Nanobody replacements against an alphaproteobacterial response regulator receiver domain

This site asked a binder to deal with oily and charged surface side by side. The target, a response regulator receiver domain-containing protein from Alphaproteobacteria, presented a strand of nonpolar residues. On one side lay a loop with exposed backbone groups, and on the other a helix carrying both acidic and basic side chains. All structures and binding effects described here came from calculation, and none from measurement.

Target sequence: MDMCDLVEEAGFEAVLARDADHAIAILTGRLDITIVFTDIDMPGSMNGLKLAAAIRERWPPIEIIITTAGLAPDLSSLPARAIFLPKPLVPDDAIRTLQTLAP

Starting nanobody (VHH) sequence: QVQLVESGGGLAQAGGSLRLSCAASGRSISSYTMAWFRQPPGKEREFVAAGDRSGGNTYYADSVKGRFTISRDNAKNTVYLQMNSLKPEDTAVYYCAASAVWVGDLERFVDYWGQGTQVTVSS

Predicted starting complex, target first:
Amino acid sequence: MDMCDLVEEAGFEAVLARDADHAIAILTGRLDITIVFTDIDMPGSMNGLKLAAAIRERWPPIEIIITTAGLAPDLSSLPARAIFLPKPLVPDDAIRTLQTLAP
Amino acid sequence: QVQLVESGGGLAQAGGSLRLSCAASGRSISSYTMAWFRQPPGKEREFVAAGDRSGGNTYYADSVKGRFTISRDNAKNTVYLQMNSLKPEDTAVYYCAASAVWVGDLERFVDYWGQGTQVTVSS
């Protein structure tokens, strides 16, 4: 399943990041990112939960969607206002979630 | 499309108990966060309880914690709210809700609502 297709069907431009460091570089260089969609289990020096916390601290208005194939984390362990959307993604549910976040 | 139908409401005495049921159809509740909200007379709808799709994570409003228990039976596609030690303040229309997400501000992300069932608690 192509996440870019779901994001674009929901009415957004998809911007791909390879890992957390790449995501931070993109966010530092662009002012038009409104939603970050990240997997908890990502490669590199930082997992998706740590990335989400960093984003919430540096870019408070950005909405954060966290996904995983594993068990849902406890809500108290998530950054403020972070949204957990479990896999497997049902396309209609994913699109509706993104559209709820649209300005 | 998911349809949710609540049942089990009615009149109870203070200190009594009721068990609400929410029968789902269309899709399995195993894919959804399931929750209960309530709307007291003349007040805005408020959160009561939620459980993630595994049933392992639950969360309760402070006003009902220790008295109410949310549970689910995925085989019957049904969600329950066991309400013990009822108070007159629990009088409300109770709504079953389903959401694709697990989030602190759940009401904004509810995908499907039931029609509601009235609970009235007399002193």

Residues are numbered sequentially along each chain, with no antibody numbering scheme. In the starting model, the nanobody's CDR3 lay across the target's Ile83, Phe84 and Leu85 and reached the helix running through Asp93, Arg96 and Thr100. CDR2 met the target loops around Ala72 and Pro86, while Arg27 of CDR1 formed a salt bridge with target Asp93. Each variant carried one replacement in the nanobody and was compared with the parent, the best design up to that point.

1. Val103Ile, in CDR3, caused a large decrease in predicted affinity. In the parent, the valine rested against Ile83 of the target strand. The variant could not be placed on the target with confidence, so its contacts are unknown. Isoleucine is only one methylene group larger, which suggests that this position had little room to spare.

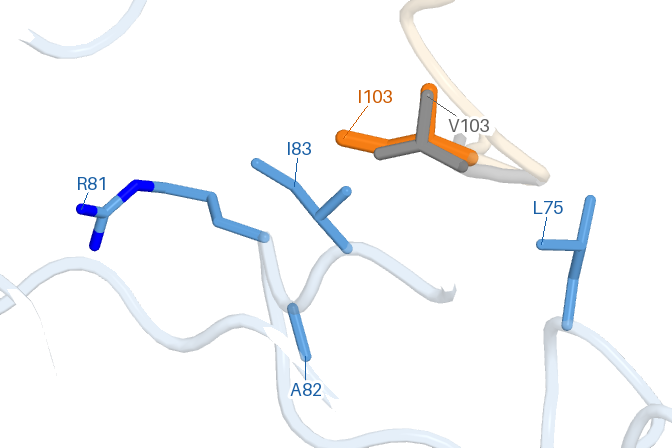
Val103Ile beside target Leu75, Arg81, Ala82 and Ile83, with the old side chain in gray, the new one in orange and the target's residues in blue. The close-ups each come from a single predicted structure, whose polar contacts are dashed; the text goes by what most predictions agree on, which may be fewer bonds.

2. Phe109Arg was strongly disfavored by the calculation. This CDR3 phenylalanine had covered a largely nonpolar patch formed by target Ile83, Thr97, Thr100 and Leu101, where strand met helix. No reliable complex emerged with arginine. A plausible reason is that a charged group is costly to remove from water and makes a poor cover for such a patch.

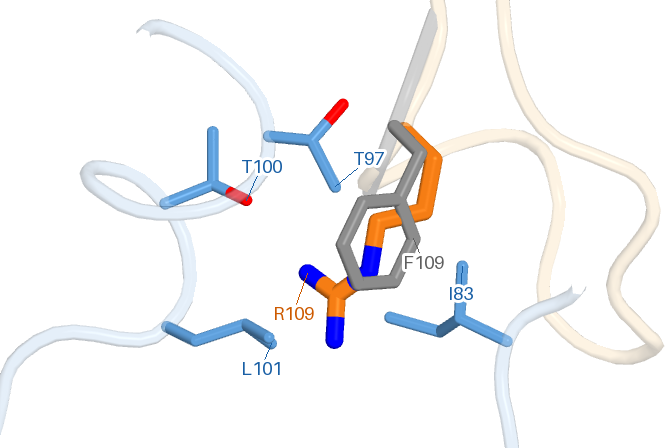
Phe109Arg with target Ile83, Thr97, Thr100 and Leu101.

3. With Gly104Phe, predicted affinity increased. Having no side chain, the CDR3 glycine had only grazed target Leu75, whereas the phenylalanine lay against both Leu75 and Ser76. The ring probably helped by burying nonpolar surface that had been left uncovered. This variant became the parent.

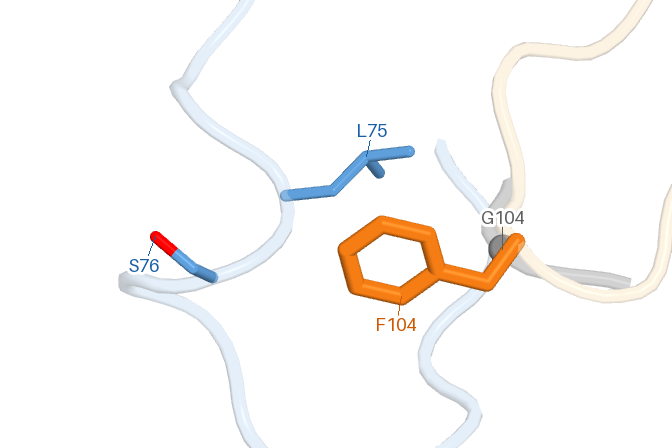
Gly104Phe next to target Leu75 and Ser76.

4. Asn57Gln, in CDR2, outperformed the new parent in silico. The asparagine, hydrogen-bonded to the backbone of target Ala72 in the starting model, made only glancing contact with Ala72 and Pro73 in this parent. Glutamine settled against target Pro73 and Asp74, and the nanobody's Trp102 regained its contact with Ala72. The longer side chain seems to have reached the loop more comfortably while keeping a neutral amide. The replacement was carried forward alongside Phe104.

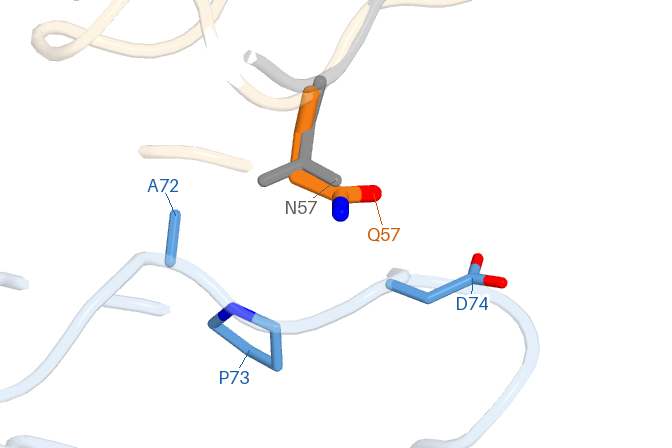
Asn57Gln and target Ala72, Pro73 and Asp74.

5. Val101Ile underperformed by a wide margin in silico. Both side chains at this CDR3 position touched the same target residues, Ile83, Leu85 and Thr97, so the contacts did not explain the loss. Valine may already have filled the space between strand and helix, leaving the extra carbon to crowd it. Val101 was retained.

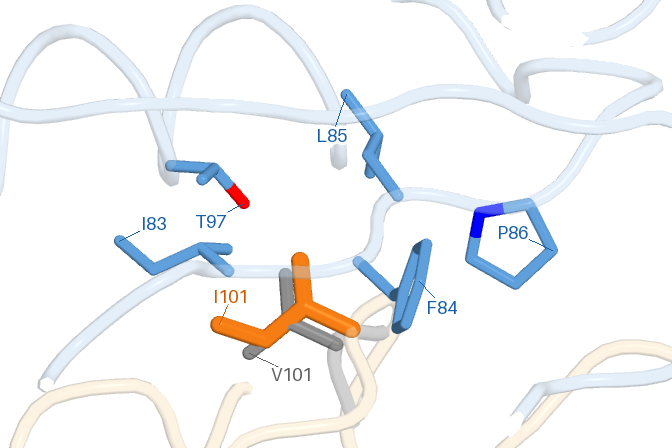
Val101Ile among target Ile83, Phe84, Leu85, Pro86 and Thr97.

6. Arg53Gln left predicted affinity essentially unchanged. The CDR2 arginine had leaned on target Pro86 and hydrogen-bonded to the backbone of Lys87, and glutamine kept only the proline contact. Elsewhere, the nanobody's Gln57 gained a hydrogen bond to the backbone of target Ala72, and its Asp111 gained a backbone hydrogen bond with target Arg96. These gains may have offset the loss, or the original bond may have contributed little. The parent kept Arg53.

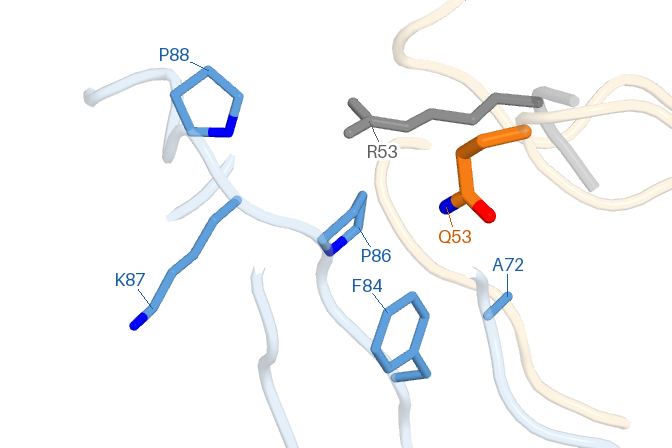
Arg53Gln near target Ala72, Phe84, Pro86, Lys87 and Pro88.

7. The calculation favored Tyr112Trp, at the end of CDR3. Tyrosine had scarcely reached target Arg96, but the larger indole lay against it. Arginine's aliphatic stem and flat, charged tip both make good partners for an aromatic ring. The nanobody's Asp111 also ceased to sit close to the like charge of target Asp93, so better packing and less repulsion may each have contributed. Trp112 joined Gln57 and Phe104 in the parent.

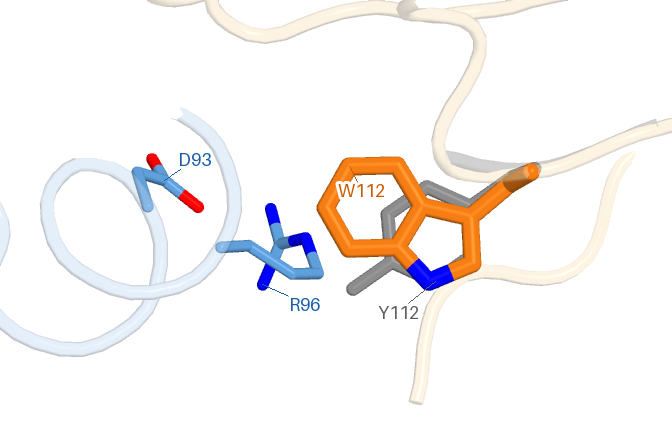
Tyr112Trp with target Asp93 and Arg96.

8. Predicted affinity decreased with Phe109Leu. Leucine touched target Ile83, Thr100 and Leu101, just as phenylalanine did in this parent, but the neighboring Arg108 of the nanobody lost its hydrogen bond to the backbone of target Thr100. Nonpolar character alone was apparently not enough. The broader, flatter ring may have filled the patch better and helped hold its neighbor in position, and it stayed in the parent.

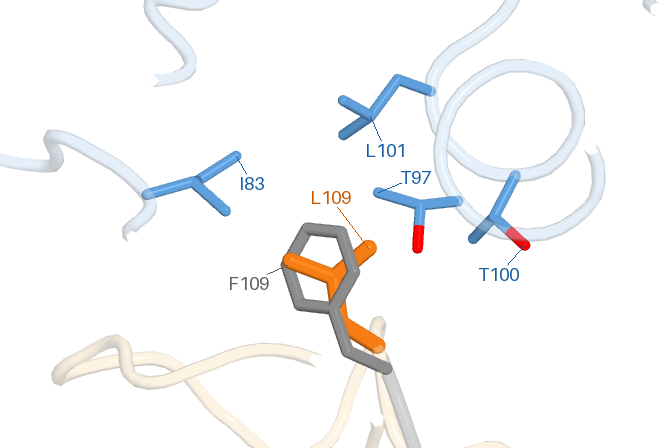
Phe109Leu against target Ile83, Thr97, Thr100 and Leu101.

9. Trp112Asn underperformed the parent in silico. The small amide made no lasting contact with the target, giving up the packing on Arg96, and the nanobody's Asp111 again lay close to target Asp93. The effects extended to CDR1, where Arg27 lost a salt bridge with target Asp92, and Tyr32 lost both its hydrogen bond and its packing with Asp93. Together with variant 7, this suggested that the indole helped seat the nanobody along the charged helix. Trp112 was kept.

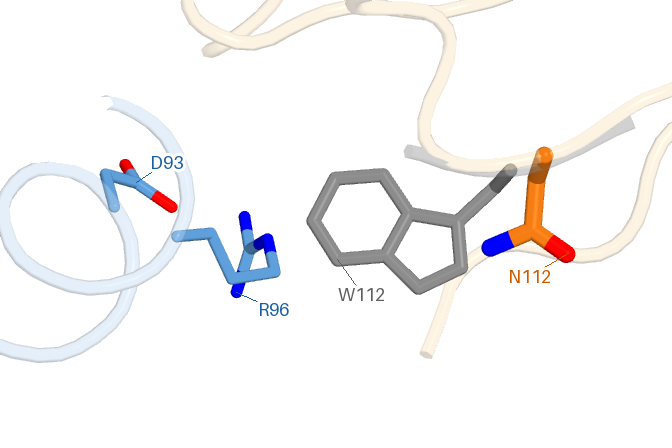
Trp112Asn beside target Asp93 and Arg96.

10. Trp102Arg brought a steep drop in predicted affinity. This CDR3 tryptophan had nestled among target Ala72, Leu75 and Phe84, with a hydrogen bond to the backbone of Pro73 and a backbone-to-backbone bond with Phe84. Arginine preserved both bonds and still touched Leu75 and Phe84, but it missed Ala72. In CDR2, Asp52 also lost contact with target Ala72, and Gln57 with target Asp74. Since the hydrogen bonds survived, the likely cost lay in exchanging a broad, rigid ring for a flexible, charged chain in nonpolar surroundings.

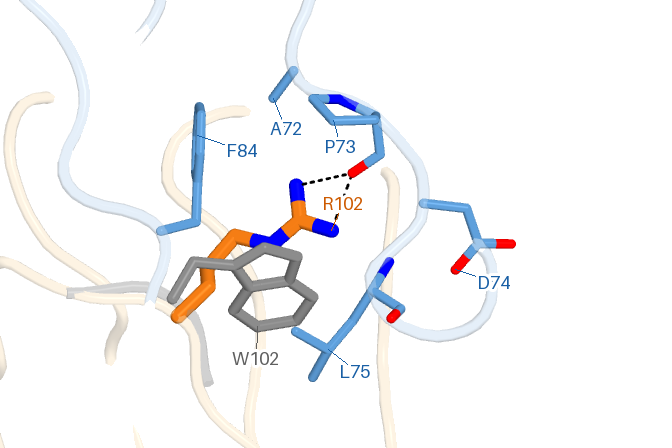
Trp102Arg with target Ala72, Pro73, Asp74, Leu75 and Phe84.

11. The calculation heavily disfavored Asp52Lys, a charge reversal in CDR2. Lysine touched target Ala72 as aspartate had, and the losses appeared in CDR3. There, Trp102 gave up its contact with target Ala72 and its hydrogen bond to the Pro73 backbone, while Phe104 came away from target Ser76. The longer, positive side chain may have disturbed the seating of these rings, although this variant could not separate length from charge. Asp52 remained.

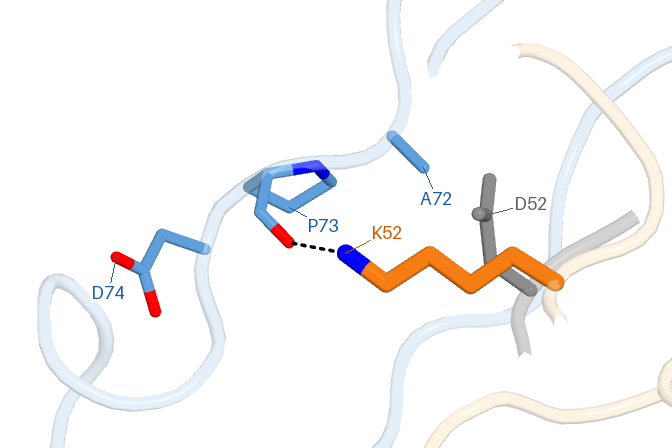
Asp52Lys near target Ala72, Pro73 and Asp74.

12. Phe109Arg, now made in the parent carrying Gln57, Phe104 and Trp112, again lowered predicted affinity sharply. This time a complex could be modelled. Arginine kept the contact with target Ile83 but not those with Thr100 and Leu101, and the nanobody's Arg108 lost both its salt bridge with target Glu63 and its hydrogen bond to the Thr100 backbone. Arg108 had also suffered with leucine at 109, supporting the idea that phenylalanine both covered the patch and steadied its neighbor.

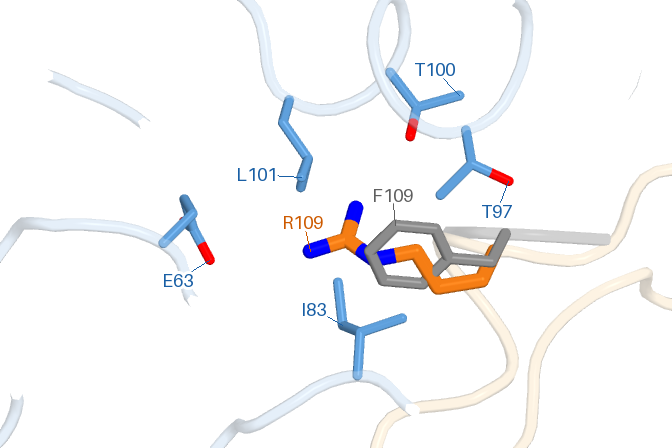
Phe109Arg with target Glu63, Ile83, Thr97, Thr100 and Leu101.

13. Gln57Asn, a return to the starting residue, was disfavored by the calculation. Asparagine formed a hydrogen bond to the backbone of target Ala72, but it gave up glutamine's contacts with Pro73 and Asp74, and the nanobody's Trp102 no longer touched Ala72. The result mirrored variant 4 and suggested that this packing was worth more than the hydrogen bond. The parent kept glutamine.

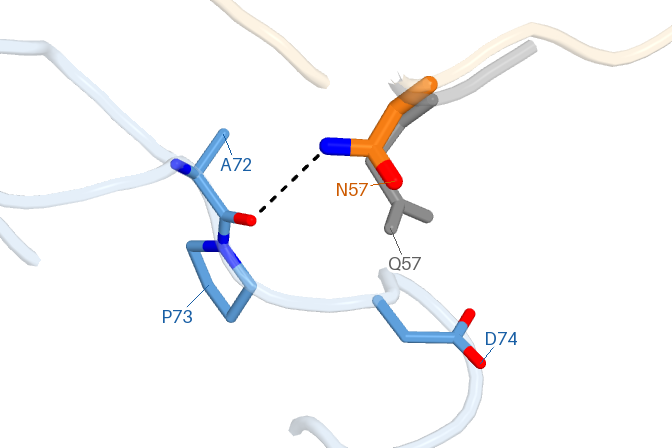
Gln57Asn next to target Ala72, Pro73 and Asp74.

14. Val103Ile, repeated in the current parent, fell far behind it in silico. Isoleucine lay against target Ile83 just as valine did, and the only contact lost was between the nanobody's Gln57 and target Asp74. That small difference hardly accounted for so large a penalty. A tight fit remained a reasonable guess, given that the same replacement was costly in two backgrounds.

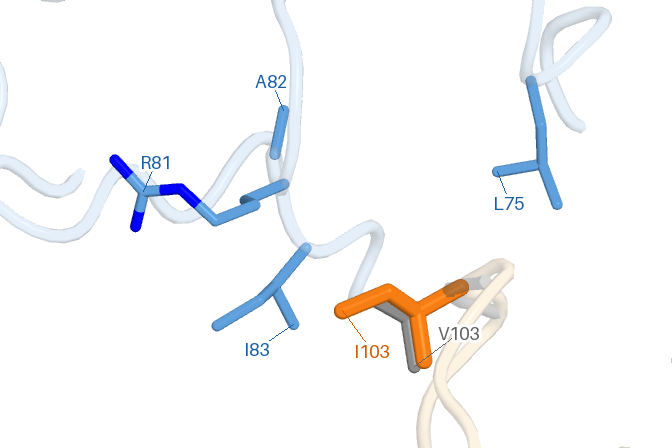
Val103Ile beside target Leu75, Arg81, Ala82 and Ile83.

15. For Asp111Gly, the decrease in predicted affinity was large. The CDR3 aspartate had lain against target Arg96 and formed a salt bridge with it, and the glycine variant yielded no dependable model of the complex. Removing the charge pair was a likely cause, but glycine also makes a backbone more flexible and could have loosened the loop. Asp111 was retained.

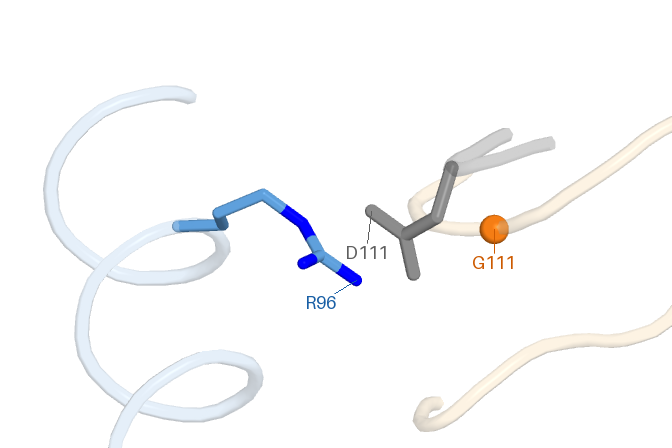
Asp111Gly and target Arg96.

16. Phe104Tyr performed about as well as the parent in silico. Tyrosine kept the contact with target Leu75 but not the one with Ser76, and its hydroxyl found no hydrogen-bond partner on the target. Read with variant 3, this suggested that covering Leu75 with a ring was the main benefit at this position. Phenylalanine stayed.

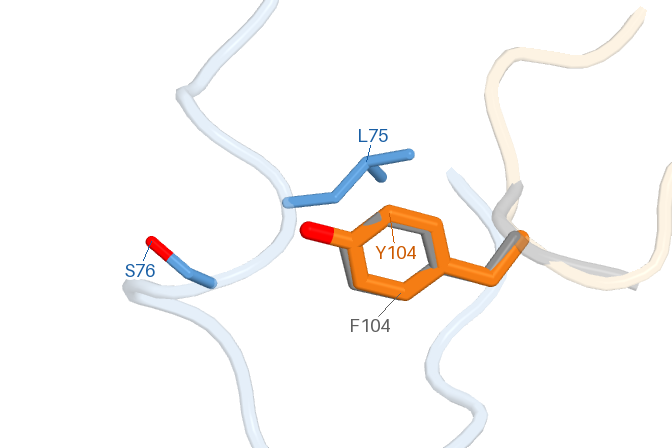
Phe104Tyr with target Leu75 and Ser76.

The best design overall was Asn57Gln/Gly104Phe/Tyr112Trp, first reached in variant 7. It had a confidently modelled interface, and its predicted affinity was far higher than that of the starting nanobody.

Final nanobody sequence: QVQLVESGGGLAQAGGSLRLSCAASGRSISSYTMAWFRQPPGKEREFVAAGDRSGGQTYYADSVKGRFTISRDNAKNTVYLQMNSLKPEDTAVYYCAASAVWVFDLERFVDWWGQGTQVTVSS

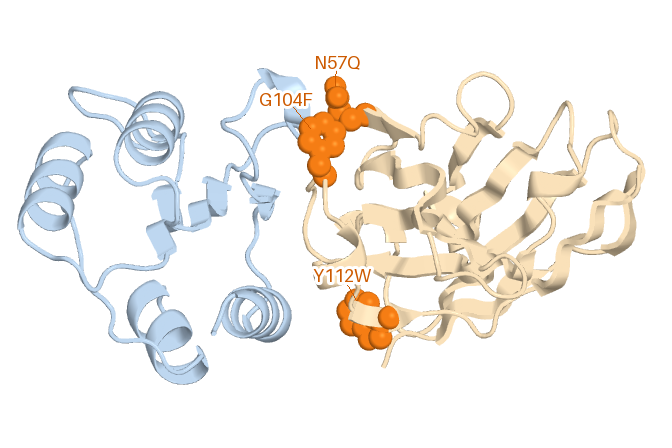
The whole final complex, with the target in pale blue, the nanobody in pale orange and the side chains that differ from the start as orange spheres.

For this target, the predictions favored a closely fitted, nonpolar CDR3 core. The nanobody's Val101 and Val103 lay over target Ile83, with Trp102 between them in sequence, reaching Ala72, Leu75 and Phe84. Phe109 covered target Ile83, Thr100 and Leu101. The changes to avoid in this core were isoleucine in place of either valine, arginine in place of either ring and, less severely, leucine at 109.

Around the core, the calculation favored side chains large enough to reach surface that had barely been touched. These were an aromatic ring at nanobody position 104 for target Leu75, with phenylalanine and tyrosine about equal, tryptophan at 112 for target Arg96, and glutamine over asparagine at 57 for target Pro73 and Asp74. Position 53 accepted either arginine or glutamine. The predictions also favored keeping two nanobody aspartates: Asp111, which paired with target Arg96 and tolerated glycine poorly, and Asp52, which sat against target Ala72 and tolerated lysine poorly.